# A nanobody against the recombinase XerC

Our starting design is a nanobody that lies across several strands of its target, the bacterial site-specific recombinase XerC, and reaches a neighboring helix with CDR3.

The target sequence: MPASDDERIAAARAYIEALVSHDADKVPFAPGCTRIEFGVKTGFSGDHLRRSLNGGPQYRIIRGTSVPEFTVDGDVVRAKFDLVTKPSIAGRRVGAHIDETFLIPAEDGTIHHIKAVVRPFLTS

The starting nanobody: QVKLEESGGGLVQAGGSLRLSCAASERISSNFVMAWFRQAPGAEREFVAVIFWSDGSTYYADSVKGRFTISRDNAKVTVYLQMNNLKREDTAVYFCAVAPEEGGNLLGFLGGYWGQGTQVTVSS

Modelled complex:
Amino acid sequence: MPASDDERIAAARAYIEALVSHDADKVPFAPGCTRIEFGVKTGFSGDHLRRSLNGGPQYRIIRGTSVPEFTVDGDVVRAKFDLVTKPSIAGRRVGAHIDETFLIPAEDGTIHHIKAVVRPFLTS
Amino acid sequence: QVKLEESGGGLVQAGGSLRLSCAASERISSNFVMAWFRQAPGAEREFVAVIFWSDGSTYYADSVKGRFTISRDNAKVTVYLQMNNLKREDTAVYFCAVAPEEGGNLLGFLGGYWGQGTQVTVSS
């Protein structure tokens, strides 16, 4: 039974929520899922991505996200949101604007490929 | 606490070249990544180039590929950005950053160390 647009958005949302919760056990990764950031392969399988989200030190500083803006175009779900980090020393805040696409075919509703654009920002 | 010091910025005519340097204040004993980001006036900070210290792998944003080269001094924690065929669009403050390699993605830089930036201005 094909996945609906809402189910495919829910899959992408589960990934984004795991950035904050550090609990990726329910994220519907395809076994061969990959992640690329600016042409850099940073995720090598569903298992690798799950372990990274569950235990990766880079995620420990994330306090939350803005509400993601989702769009669906064919097999791709796009999410635009901001990461909110814990306050830094000396009062500077670190955040990131995220523009992320998820290849989630309706046929199986699982995440096969992630492309991320991460734009860090520093503000007071 | 690692401090990063960028140098080599300045004013250059379009078509010209500059070489940026970034030196860390102390030795880093674990595997790490160093990167250049830039921020034009009124724009978001964006990725330029990254080098992985473990194997020397390099990656570039599409906008600079073929014109910019990131390199390192293996004896010191120092990274360089050779910028050739500079365009007006390259005008920005250039920031150096370092992050643990074990994070494996650009999110790792959110918890990393950043320099104060060096201004590059390309005139026509």

We number sequentially along each chain, with no antibody scheme. Structures and outcomes alike are computed, so nothing here is a measurement.

In CDR3, the binder's G103 and N105 hydrogen-bond to target Q58 and Y59, respectively. Binder L106 lies against target E37 and F38, L107 against target Y59 and V118, and L110 against target V94, A96 and P120. CDR2 covers target V40. The framework joins in: F47 meets target F38, F37 and W114 meet target P120, and E44 forms a salt bridge with target R119.

Each mutant is compared with the template, meaning the best design so far.

## CDR3 and CDR2 across the strands

We begin by changing the binder from G to S at position 104 and N to R at position 105. What follows is a large predicted loss of binding, with no reliable pose. G104 only brushed target T42, whereas N105 lay against target E37 and T42 and hydrogen-bonded to target Y59. Arginine may be too long for that bond, or the loop may need glycine's flexibility.

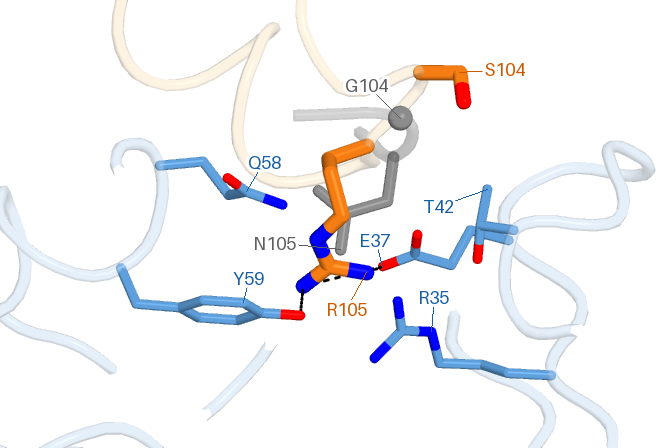
G to S at 104 and N to R at 105, near target R35, E37, T42, Q58 and Y59, with old side chains gray, new ones orange and target residues blue. These views use one predicted model apiece and draw its polar contacts as dashes; the discussion ignores those that don't recur across predictions.

With V to L at position 50 and L to F at position 106, modelled binding moves upward. Position 50 only grazes target V40, before and after. F106 keeps the backbone hydrogen bond to target E37 and the packing on E37 and F38, and now reaches target V40 and V118. Binder L110 also picks up target T85. The broader ring plausibly fills this hydrophobic patch better, though neither mutation is tested alone. Both enter the template.

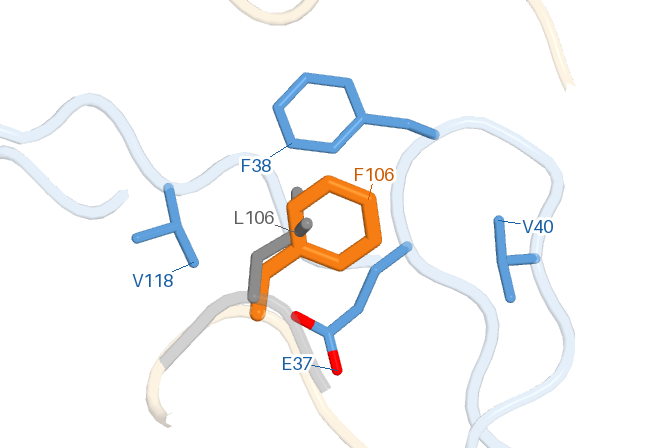
L to F at 106, with target E37, F38, V40 and V118.

Now take G to Y at position 103 and G to K at position 111. Predicted binding is far down, and no convincing complex forms. G103 bonded through its backbone to target Q58, and G111 sat at the fringe of target I61. Either large side chain could crowd the interface or reshape the loop.

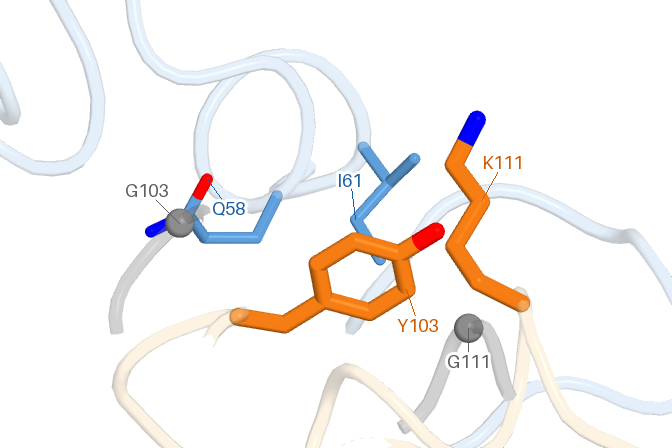
G to Y at 103 and G to K at 111, with target Q58 and I61.

For F to Y at position 52 with L to N at position 110, computed affinity is much lower, and the pose is uncertain. F52 rested on target V40, and L110 on target T85, V94, A96 and P120. Both mutations bring polar groups to largely nonpolar contacts, so either could be costly.

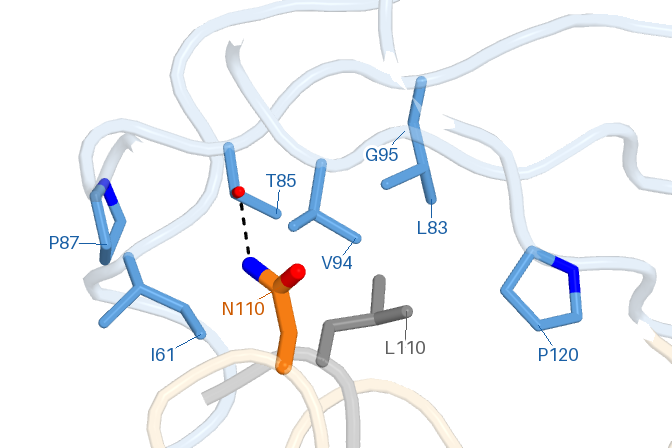
L to N at 110, with target I61, L83, T85, P87, V94, G95 and P120.

## Around the target's Q58 and Y59

According to the prediction, N to G at position 105 with F to L at position 106 binds far worse than the template, without a dependable pose. In the template, N105 touches target R35 and T42 and hydrogen-bonds to target Q58 and Y59. Glycine has no side chain to offer there, and leucine presumably gives back the ring's extra reach.

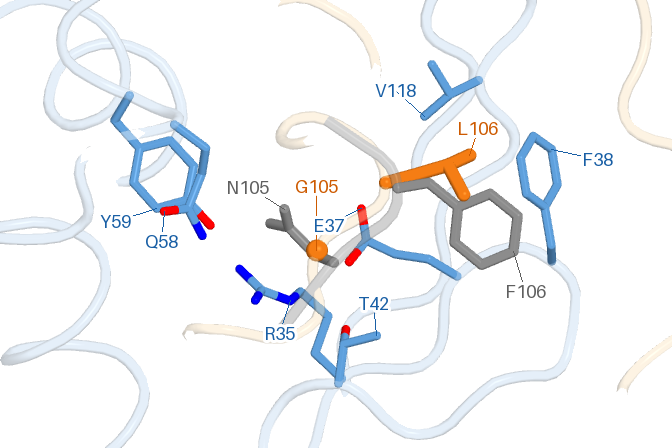
N to G at 105 and F to L at 106, with target R35, E37, F38, T42, Q58, Y59 and V118.

With E to I at position 101 and N to G at position 105, the expected hold is far looser, and the binder cannot be placed confidently. E101 had no lasting target contact. That makes the lost amide of N105 the natural suspect, although E101 might support the loop.

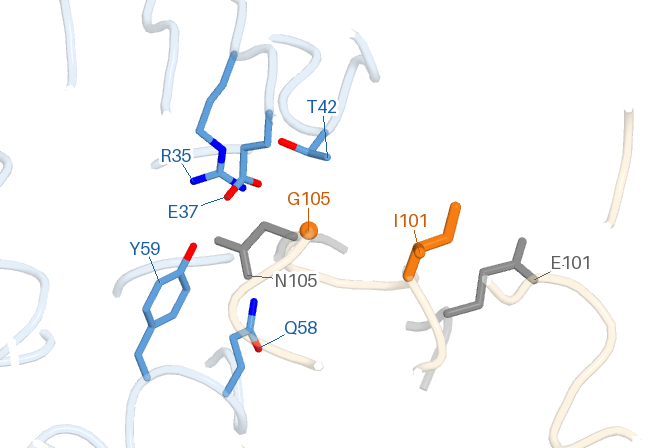
E to I at 101 and N to G at 105, with target R35, E37, T42, Q58 and Y59.

Next we change N to D at position 105 and L to V at position 110. Predicted binding is severely impaired, with no trustworthy pose. Aspartate keeps asparagine's size but loses its side-chain hydrogen-bond donor and brings negative charge near target E37. Valine may fall short of the surface around target V94 and P120.

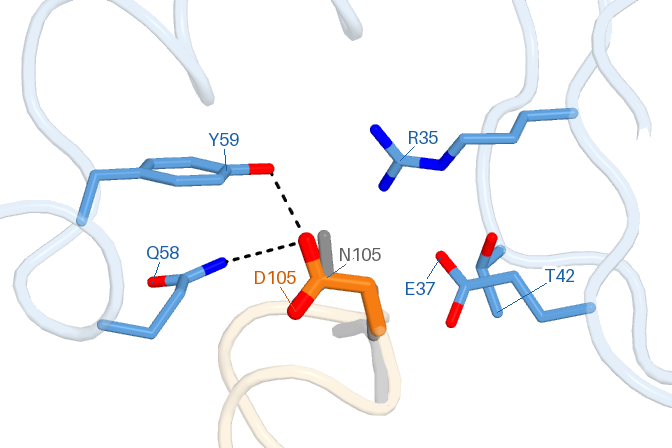
N to D at 105, with target R35, E37, T42, Q58 and Y59.

After E to Y at position 102, modelled binding falls steeply, and no clear pose emerges. E102 had no stable contact with the target, so contacts do not explain this.

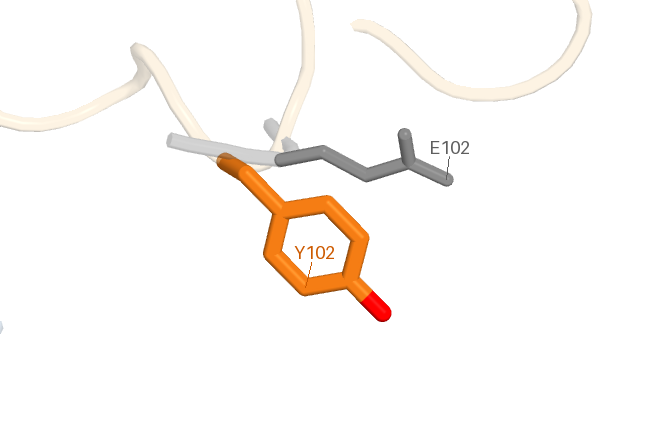
E to Y at 102, with no target residue close enough to draw.

Try G to S at position 103, and predicted binding is up. The backbone bond to target Q58 remains, and both serine and binder N105 now pack against that residue. A side chain here seems to add contact without disturbing the bond. S103 joins the template.

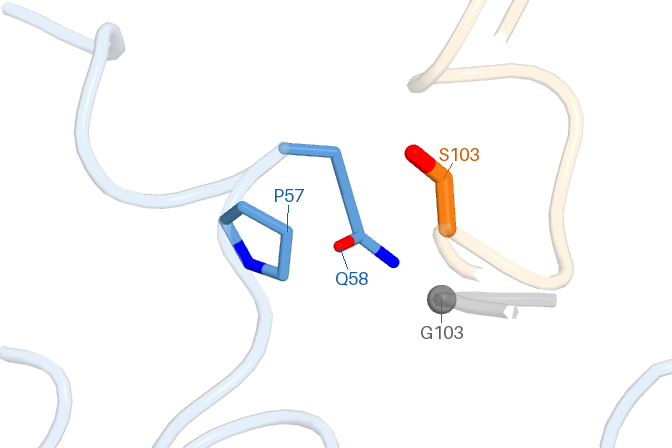
G to S at 103, with target P57 and Q58.

## The hydrophobic surface and its rim

For L to I at position 110, computed affinity is much lower. Isoleucine still meets target V94, A96 and P120, but exchanges target T85 for I61. These side chains are isomers, so shape is the likely issue: isoleucine branches closer to the backbone.

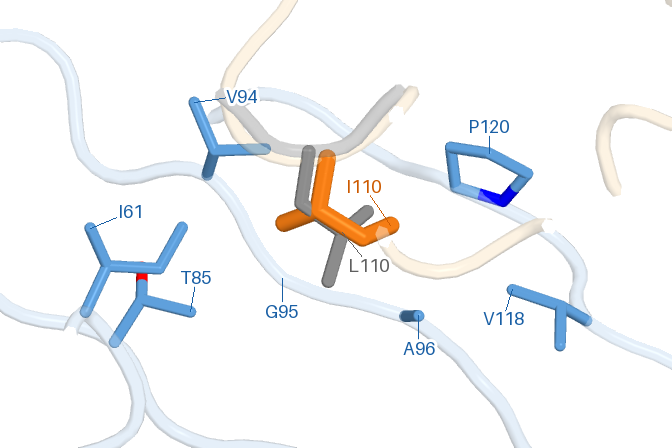
L to I at 110, with target I61, T85, V94, G95, A96, V118 and P120.

The mutant with N to L at position 105 and L to N at position 107 is predicted to bind far worse, and its placement is unresolved. Leucine cannot make side-chain hydrogen bonds where N105 met target Q58 and Y59. Asparagine is polar where L107 nestled against target Q58, Y59, L83 and V118. The swap probably mismatches both sites.

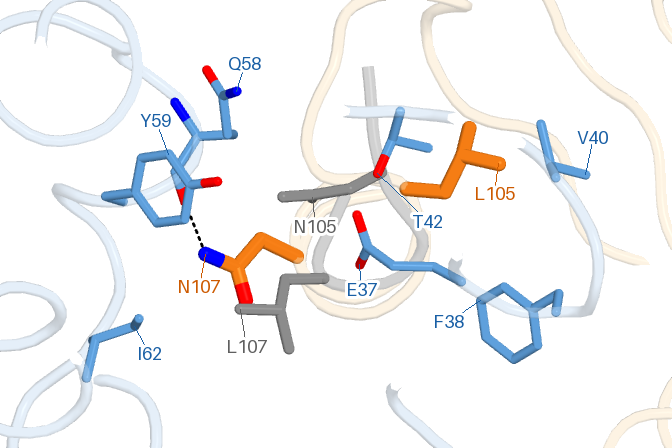
N to L at 105 and L to N at 107, with target E37, F38, V40, T42, Q58, Y59 and I62.

With F to W at position 52, the modelled hold is looser. In this template F52 only skims target V40, and tryptophan makes no persistent target contact. The larger ring may simply not fit at this edge.

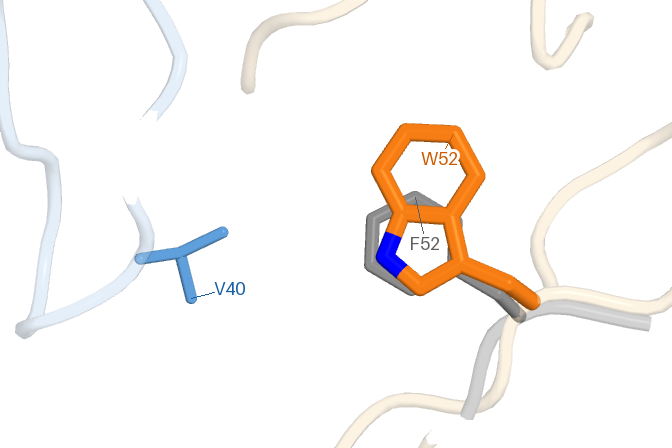
F to W at 52, with target V40.

We now change F to R at position 106 and L to V at position 107. A large predicted impairment follows, with no credible pose. Arginine puts charge where the ring covered target F38, V40 and V118, and valine shortens the reach toward target Y59 and L83. Either could be responsible.

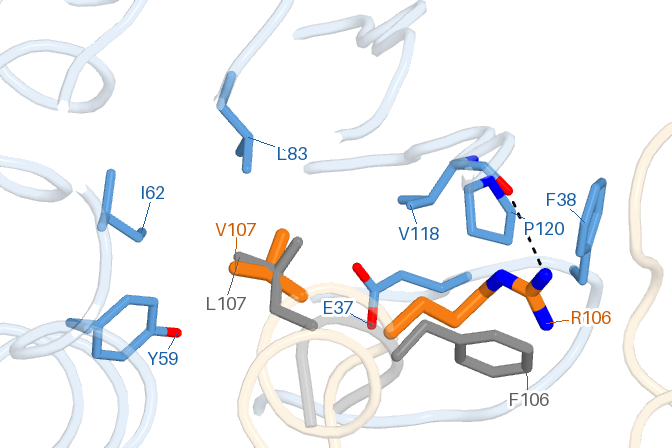
F to R at 106 and L to V at 107, with target E37, F38, Y59, I62, L83, V118 and P120.

After L to N at position 110 alone, modelled binding drops sharply, and the pose becomes unreliable. So this mutation needs no help from position 52 to do harm. An amide likely sheds water for little return against target V94, A96 and P120.

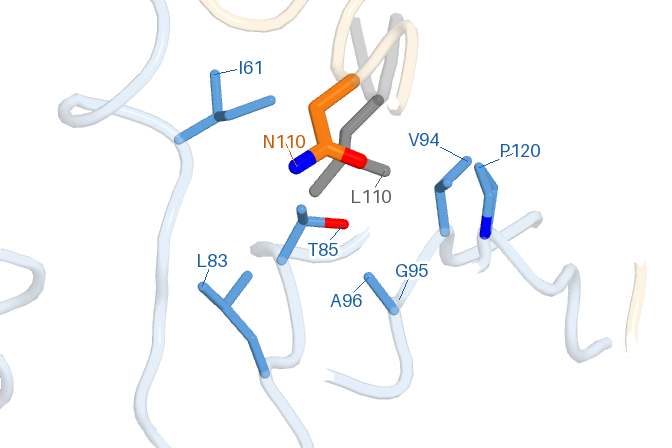
L to N at 110, laid onto the earlier design's pose, with target I61, L83, T85, V94, G95, A96 and P120.

Take S to H at position 103 and L to I at position 107, and predicted binding is up. Histidine keeps the backbone bond and packing at target Q58 and extends to target P57. Isoleucine retains target Q58, Y59 and L83 but lets go of V118. The added helix contact may explain the gain, though we cannot separate the mutations. Both are kept.

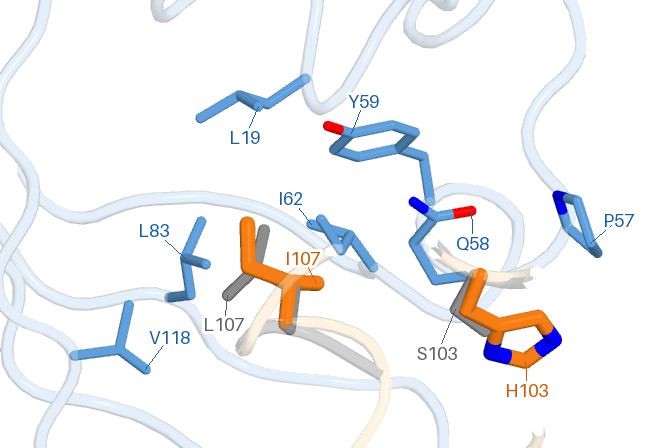
S to H at 103 and L to I at 107, with target L19, P57, Q58, Y59, I62, L83 and V118.

## The whole interface

That mutant is our best design. It carries L50, H103, F106 and I107, has a confidently modelled interface, and is predicted to bind far better than the start.

Its sequence: QVKLEESGGGLVQAGGSLRLSCAASERISSNFVMAWFRQAPGAEREFVALIFWSDGSTYYADSVKGRFTISRDNAKVTVYLQMNNLKREDTAVYFCAVAPEEHGNFIGFLGGYWGQGTQVTVSS

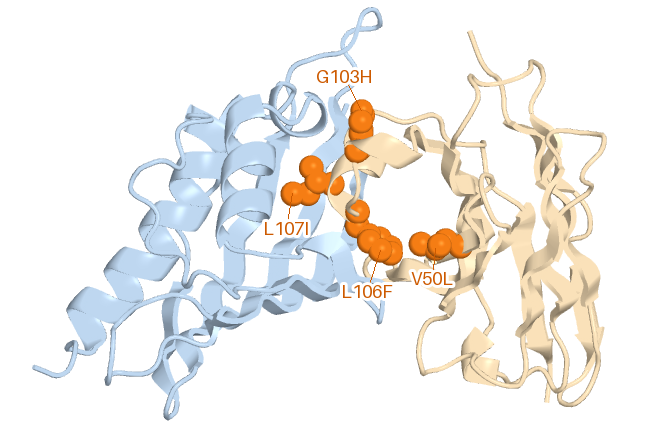
The final complex, with the target pale blue, the binder pale orange and side chains that differ from the start as orange spheres.

So what does this target want? The predictions favor a CDR3 that pairs hydrogen bonds at the helix with fitted hydrophobic side chains over the strands. At binder position 103, they favor serine or histidine, with the backbone bonded to target Q58. At 105, they favor asparagine facing target Q58 and Y59, though every replacement came with another mutation. Position 106 suits an aromatic ring over target F38, V40 and V118, and 107 suits leucine or isoleucine against target Y59 and L83. The clearest preference is leucine at 110, beside target V94, A96 and P120. The framework contacts around target F38, R119 and P120 persist but go untested.

The predictions argue against asparagine or even isoleucine at binder position 110, tryptophan at 52 and tyrosine at 102. Less certainly, they discourage charge at 105 or 106, a polar or shorter side chain at 107, and replacing the glycines at 104 and 111.